# Side-chain replacements in a minibinder against EntH

The target was the proofreading thioesterase EntH from Citrobacter koseri: MIWKRHLTLDELNATSLNTMVAHLAIVYTRLGDDVLEAEMPVDARTHQPFGLLHGGASAALAETLGSMAGYLMTRDGQCVVGTELNATHHRAVSQGKVRGVCQPLHLGRQSQSWEIVIFDEQGRRCCTCRLGTAVMG

The starting binder had 84 residues: SRLIREILELPEVESVEQRGDTLTVTKRIYPEDAIGARVTAGRILDIAESLGLETKNFTVFYNRRIRRWQFVVRFADALALDLN

The two are predicted to dock like this:
């Protein structure tokens, strides 16, 4: 595993309480050897006005995943802050849920780069994101 | 109380203070790690839940005066809190 911090999924999900992450019903579902995954519903909580998954909600899922993965690559006394987020929307989603898959692109001492790809329930790529983070501390 | 004793068994917890229906828990110093602080808050809430205590709300904040993350947890029933 690449992670420097060893947290359970229950511990990860507990960090979401009383935050935007919980308001969007984002749930971490898998912490693999080099991957962090989460799901987010596509419903009234995440819809844009015409009933499609809001592009901003997809961006929030990506930011959430990349920031947490970035934190998991730090040691005690360190944290991360997001510096840039890029999102390219490929496919509309109207219902069900989406799954975000976060993997590293570059793990530097002071900065990190993460790719987050978001899939619909049929496994089709709906959004491709990159999150840059700065390591603080 | 059993709640306070179990919270104090967490290695990252420095102290616990109770005032009425409210606990204030102080985390040992590691600067401005909000994610780590929220992990600790989750462990505290899990302990409370395991003892059957209902929480009204909680706050996680960095206290600049003492340079510590603190957790303030307000319970639904002060008497139940005193007994546990």
């Amino acid at each position: 595993m690449i992670w420097k911090r060893h947290l359970t999924l229950d511990e990860l999900n507990a960090t979401s309480l009383n935050t935007m992450v919980a308001h969007l019903a984002i749930v971490y579902t898998r912490l693999g050897d080099d991957v962090l995954e989460a799901e987010m519903p596509v419903d009234a909580r995440t819809h844009q006005p015409f009933g499609l998954l809001h592009g901003g909600a997809s961006a929030a899922l990506a930011e959430t995943l990349g920031s947490m993965a970035g934190y998991l690559m730090t040691r005690d006394g360190q944290c991360v802050v997001g510096t840039e987020l890029n999102a390219t929307h490929h496919r509309a989603v109207s219902q069900g849920k989406v799954r975000g898959v976060c993997q590293p692109l570059h793990l530097g001492r002071q900065s990190q780069s993460w790719e987050i790809v978001i899939f619909d329930e049929q496994g089709r790529r709906c959004c491709t994101c990159r999150l840059g983070t700065a390591v603080m501390g | 109380s059993r709640l306070i004793r179990e919270i104090l068994e967490l290695p990252e917890v420095e102290s616990v203070e109770q005032r009425g229906d409210t606990l204030t828990v102080t985390k040992r110093i590691y600067p401005e790690d909000a994610i780590g602080a929220r992990v600790t808050a989750g462990r505290i809430l899990d302990i409370a839940e395991s003892l059957g205590l209902e929480t009204k709300n909680f706050t996680v904040f960095y206290n600049r005066r003492i340079r510590r993350w603190q957790f303030v947890v307000r319970f639904a029933d002060a008497l139940a809190l005193d007994l546990n």

The site on EntH combined helix residues (including E11, T15, M68 and Y71) with loop residues (including R5, L7, L17, N18, D76 and G77). Every structure and binding outcome here was computed rather than measured.

Binder helix 2 supplied much of the starting interface. Its I35 lay against target M68 and Y71, the backbone of its G36 hydrogen-bonded to Y71, and its R38, V39 and R43 engaged the target's N-terminal region. The preceding binder loop contributed Y30, P31 and D33, and strand 3 added F58.

All replacements below were in the binder. Each mutant was compared with the parent sequence, meaning the best design at that point.

## 1. I35→Y, R38→S and F58→N

In summary, this mutant was a predicted setback. In the parent sequence, I35 rested on target M68 and Y71, R38 lay against target T15 and hydrogen-bonded to the L17 backbone, and F58 covered target L17 and N18.

The mutant could not be placed reliably, so its contacts were unknown. Serine and asparagine were plausibly too small to preserve the old interactions, and tyrosine may have been too bulky, but their effects could not be separated. None was kept.

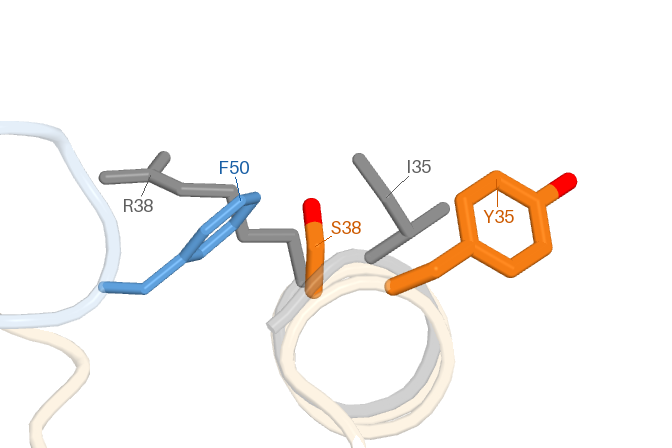
R38→S and I35→Y near target F50, with the old binder laid onto the new pose, old side chains gray, new ones orange and target residues blue. Throughout, dashed lines are the polar contacts of just the one model drawn; the description keeps to bonds found in a majority of the models.

## 2. E54→K and L79→D

Following these replacements, the modelled complex was about equally stable. Neither binder E54, in a loop, nor L79, in helix 3, had held a consistent target contact, which may explain the tolerance for altered charge. The mutant's pose was uncertain, and the parent sequence stayed.

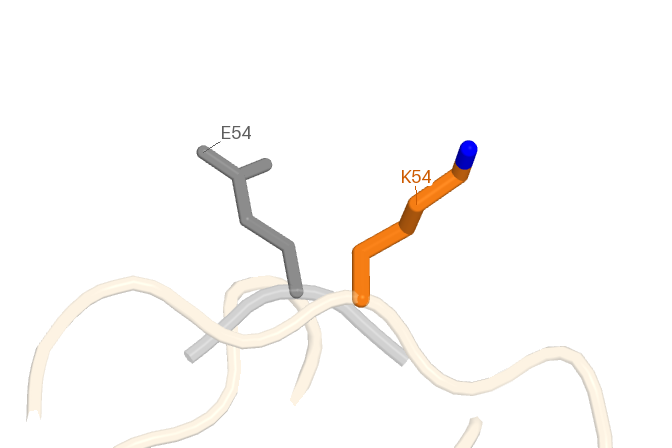
E54→K, with no target residue close enough to draw.

## 3. Y30→H and V39→T

This mutant showed essentially unchanged predicted binding. Binder Y30 had leaned on target D76, and V39 on target L7 and E11. Histidine retains a ring and threonine has roughly valine's shape, so both may have been adequate substitutes, though no dependable pose confirmed it. Neither was carried forward.

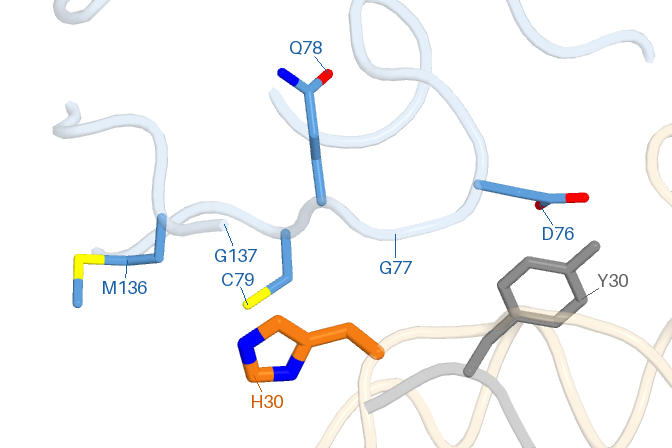
Y30→H beside target D76 through C79, M136 and G137.

## 4. Y30→H and I35→S

This pair appeared detrimental to predicted binding and was dropped. No trustworthy pose emerged. Since Y30→H had been tolerated in mutant 3, suspicion fell on I35→S: a small polar serine would offer little to the hydrophobic surface of target M68 and Y71 that isoleucine had covered.

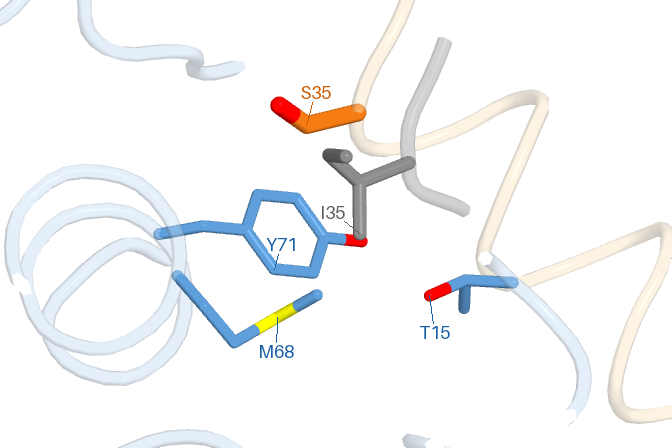
I35→S with target T15, M68 and Y71.

## 5. D21→N and E49→A

Next to the parent sequence, this mutant was predicted to bind about equally well. It lost negative charges from a binder loop (D21) and helix 2 (E49), neither in lasting contact with EntH. Its placement was unresolved, and the parent sequence was retained.

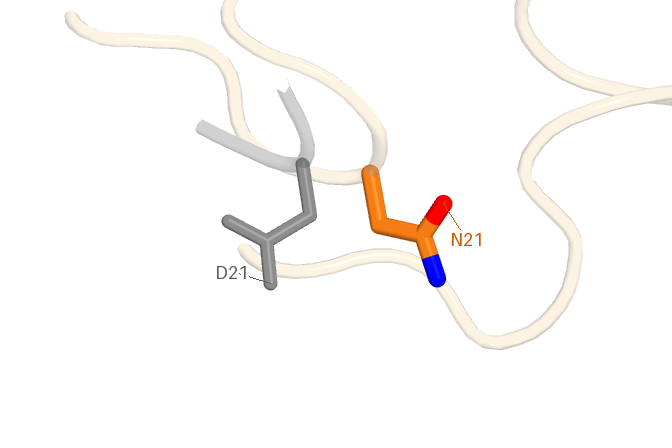
D21→N, with no target residue within drawing range.

## 6. R19→E and E32→R

With these charge reversals, the binder was expected to hold EntH about as tightly as before. Binder position 19, in strand 1, stayed off the interface. Loop residue E32 had grazed target C79, whereas R32 found no regular partner.

Elsewhere, binder Y30 gained contact with target G77, but V39 lost target L7, and F58 lost target L17 and N18. The pair was not kept.

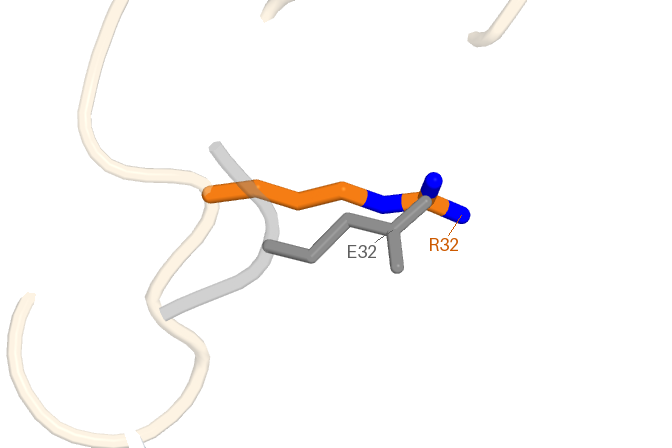
E32→R, with no target residue near enough to show.

## 7. E32→N and E49→K

The predicted result was an improvement, and this mutant became the parent sequence. Binder N32 settled against target C79, which glutamate had only brushed, and Y30 picked up target G77. A shorter, neutral side chain may have fitted this spot more easily. Binder K49 made no persistent contact, although its charge could also have contributed.

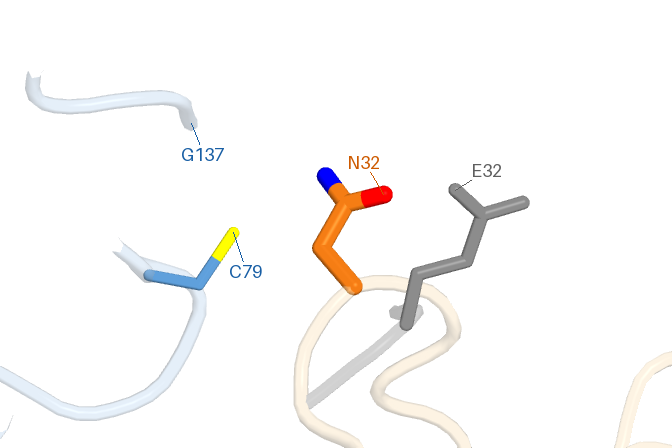
E32→N with target C79 and G137.

## 8. A41→M and A76→E

After these replacements, the computed stability of the complex was about the same. On binder helix 2, M41 reached target L17, which alanine had not, while loop position 76 remained out of contact. The extra hydrophobic contact brought no evident net benefit, so the parent sequence stood.

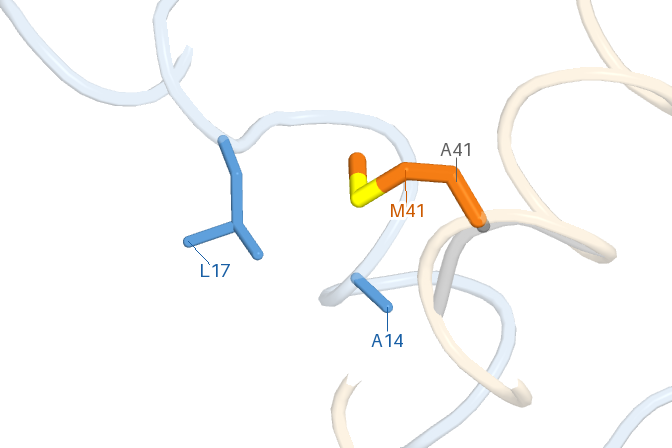
A41→M with target A14 and L17.

## 9. A41→M and D46→K

This mutant showed better predicted binding, and both helix 2 replacements were carried forward. M41 had no consistent partner this time. K46 lightly touched target D10, whereas D46 had not engaged the target.

Since A41→M had been part of a neutral pair, the charge reversal was the likelier contributor, perhaps turning repulsion from target D10 into attraction. It was not tested alone.

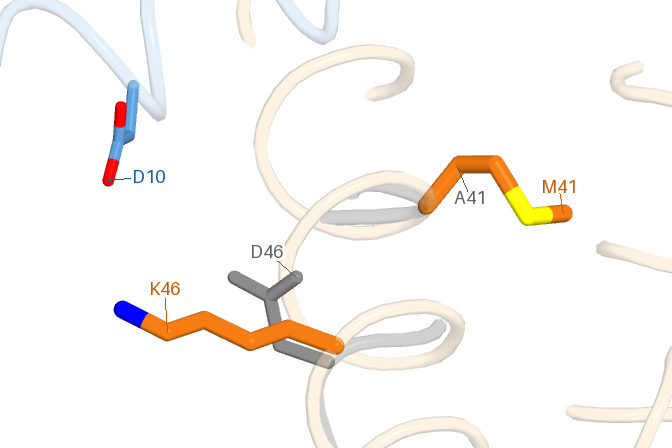
D46→K and A41→M, with target D10.

## 10. E17→R and I47→L

These replacements appeared inconsequential for predicted binding and were left behind. Binder positions 17 (strand 1) and 47 (helix 2) lacked stable target contacts before and after. Binder N32 gained a hydrogen bond to the target G77 backbone and renewed its apparently variable contact with C79, without a clear payoff.

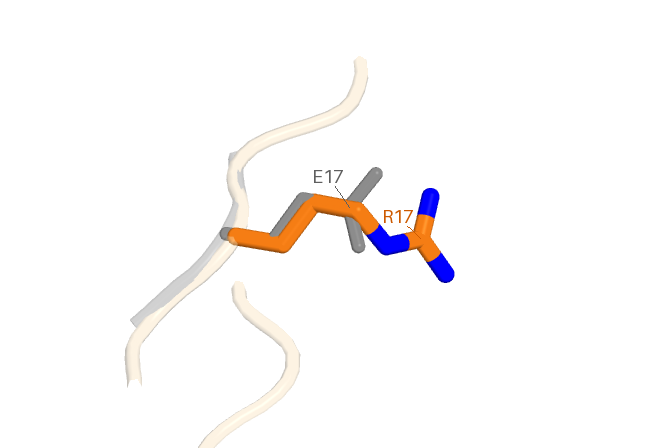
E17→R, with no target residue close enough to appear.

## 11. E12→Q and T55→V

Compared with the parent sequence, this mutant bound better in the predictions and took its place. Neither loop position engaged EntH directly, with either side chain. Packing gains appeared elsewhere, between binder N32 and target C79 and between binder V39 and target E11. An indirect effect on binder shape was possible, but the contacts did not reveal the cause.

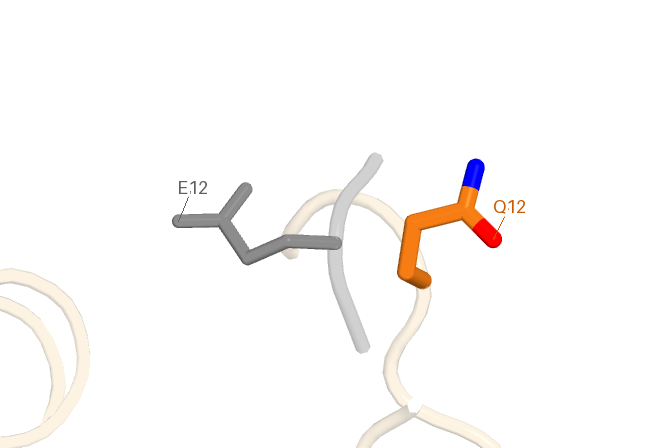
E12→Q, with no target residue in drawing range.

## 12. D33→F and R43→D

Following this pair, the binder was expected to bind far less tightly. Its loop residue D33 had formed a salt bridge with target R5 and had both touched and hydrogen-bonded to target Y71. On helix 2, R43 had formed a salt bridge with target E11.

The mutant had no reliable pose. Phenylalanine cannot supply aspartate's polar interactions, and D43 would probably repel target E11, so either could have been responsible. Both were discarded.

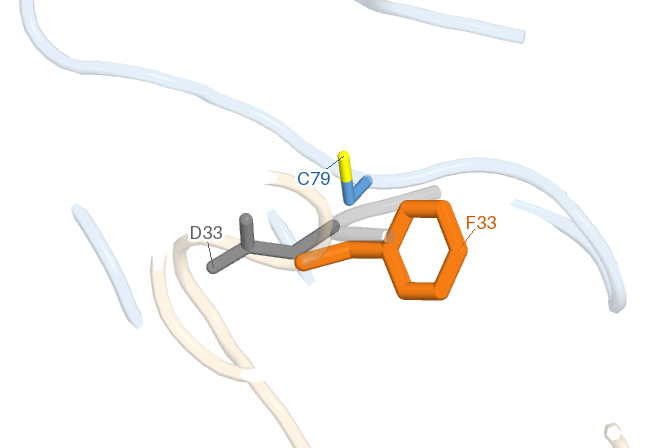
D33→F near target C79, with the old binder laid onto the new pose.

## 13. I35→W and R38→L

Overall, this was a large predicted setback, and the parent sequence stayed. Binder I35 had sat against target M68 and Y71, while R38 had hydrogen-bonded to the backbone of target T15 and L17.

The new contacts could not be established. Leucine's side chain cannot donate hydrogen bonds, and tryptophan may have crowded the space that isoleucine filled. Together with mutants 1 and 4, this suggested a need for a medium-sized hydrophobic residue at binder position 35.

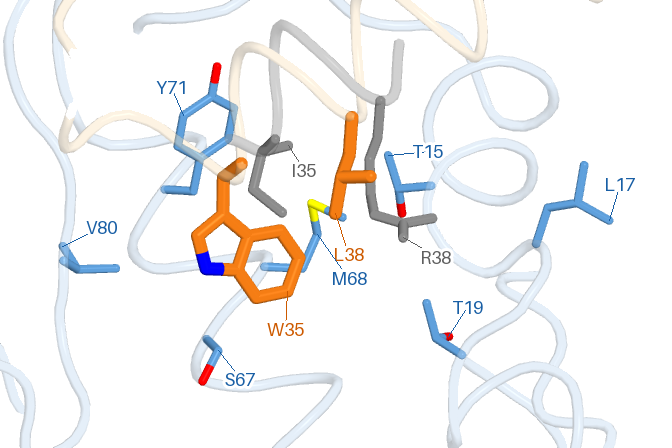
I35→W and R38→L among target T15, L17, T19, S67, M68, Y71 and V80.

## 14. E6→A, K27→M and N32→R

With these replacements, the modelled complex was far more stable, and all three were kept. Binder N32 had touched target C79 and hydrogen-bonded to the G77 backbone; the longer R32 lay against target M136 instead. Binder Y30 shifted from target D76 to Q78, and V39 lost target E11.

Binder positions 6 (helix 1) and 27 (strand 2) stayed off the interface but may have influenced the fold. R32 had found no partner in the neutral mutant 6, so any benefit from it probably depended on the surrounding sequence.

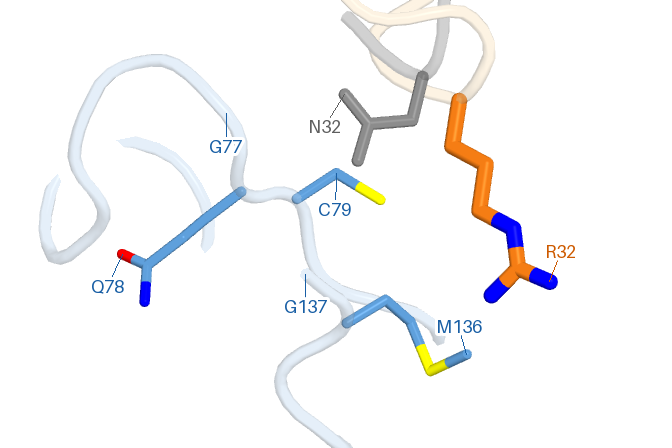
N32→R with target G77, Q78, C79, M136 and G137.

## The best design and what the predictions favored

Mutant 14 was the best overall, with far better predicted binding than the start: SRLIRAILELPQVESVEQRGDTLTVTMRIYPRDAIGARVTMGRILKIAKSLGLEVKNFTVFYNRRIRRWQFVVRFADALALDLN

Relative to the start, it carried E6→A, E12→Q, K27→M, E32→R, A41→M, D46→K, E49→K and T55→V, and its interface was modelled with confidence.

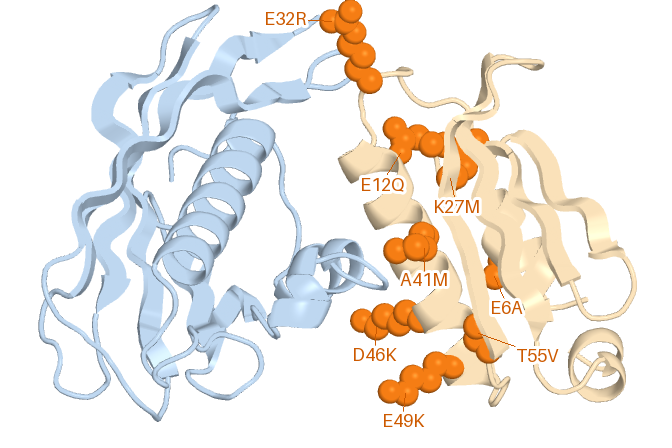
The final complex, with the target pale blue, the binder pale orange and side chains that differ from the start as orange spheres.

The predictions favored an interface built around target M68 and Y71, with a medium-sized hydrophobic binder residue (I35) on both, and hydrogen bonds to Y71 from binder D33 and the G36 backbone. Along binder helix 2, they favored long, positively charged side chains: R38 for the backbone of target T15 and L17, and R43 and K46 for salt bridges to target E11 and D10, respectively.

Packing completed the modelled interface, with binder V39 on target L7, aromatic F58 on target L17 and N18, Y30 on target G77 and Q78, and the long R32 on target M136. Conservative replacements at binder positions 30 and 39 were tolerated. The combinations to avoid, according to the predictions, were those that made binder position 35 small and polar or bulky and aromatic, removed R38, or gave up the charge pairing of D33 and R43.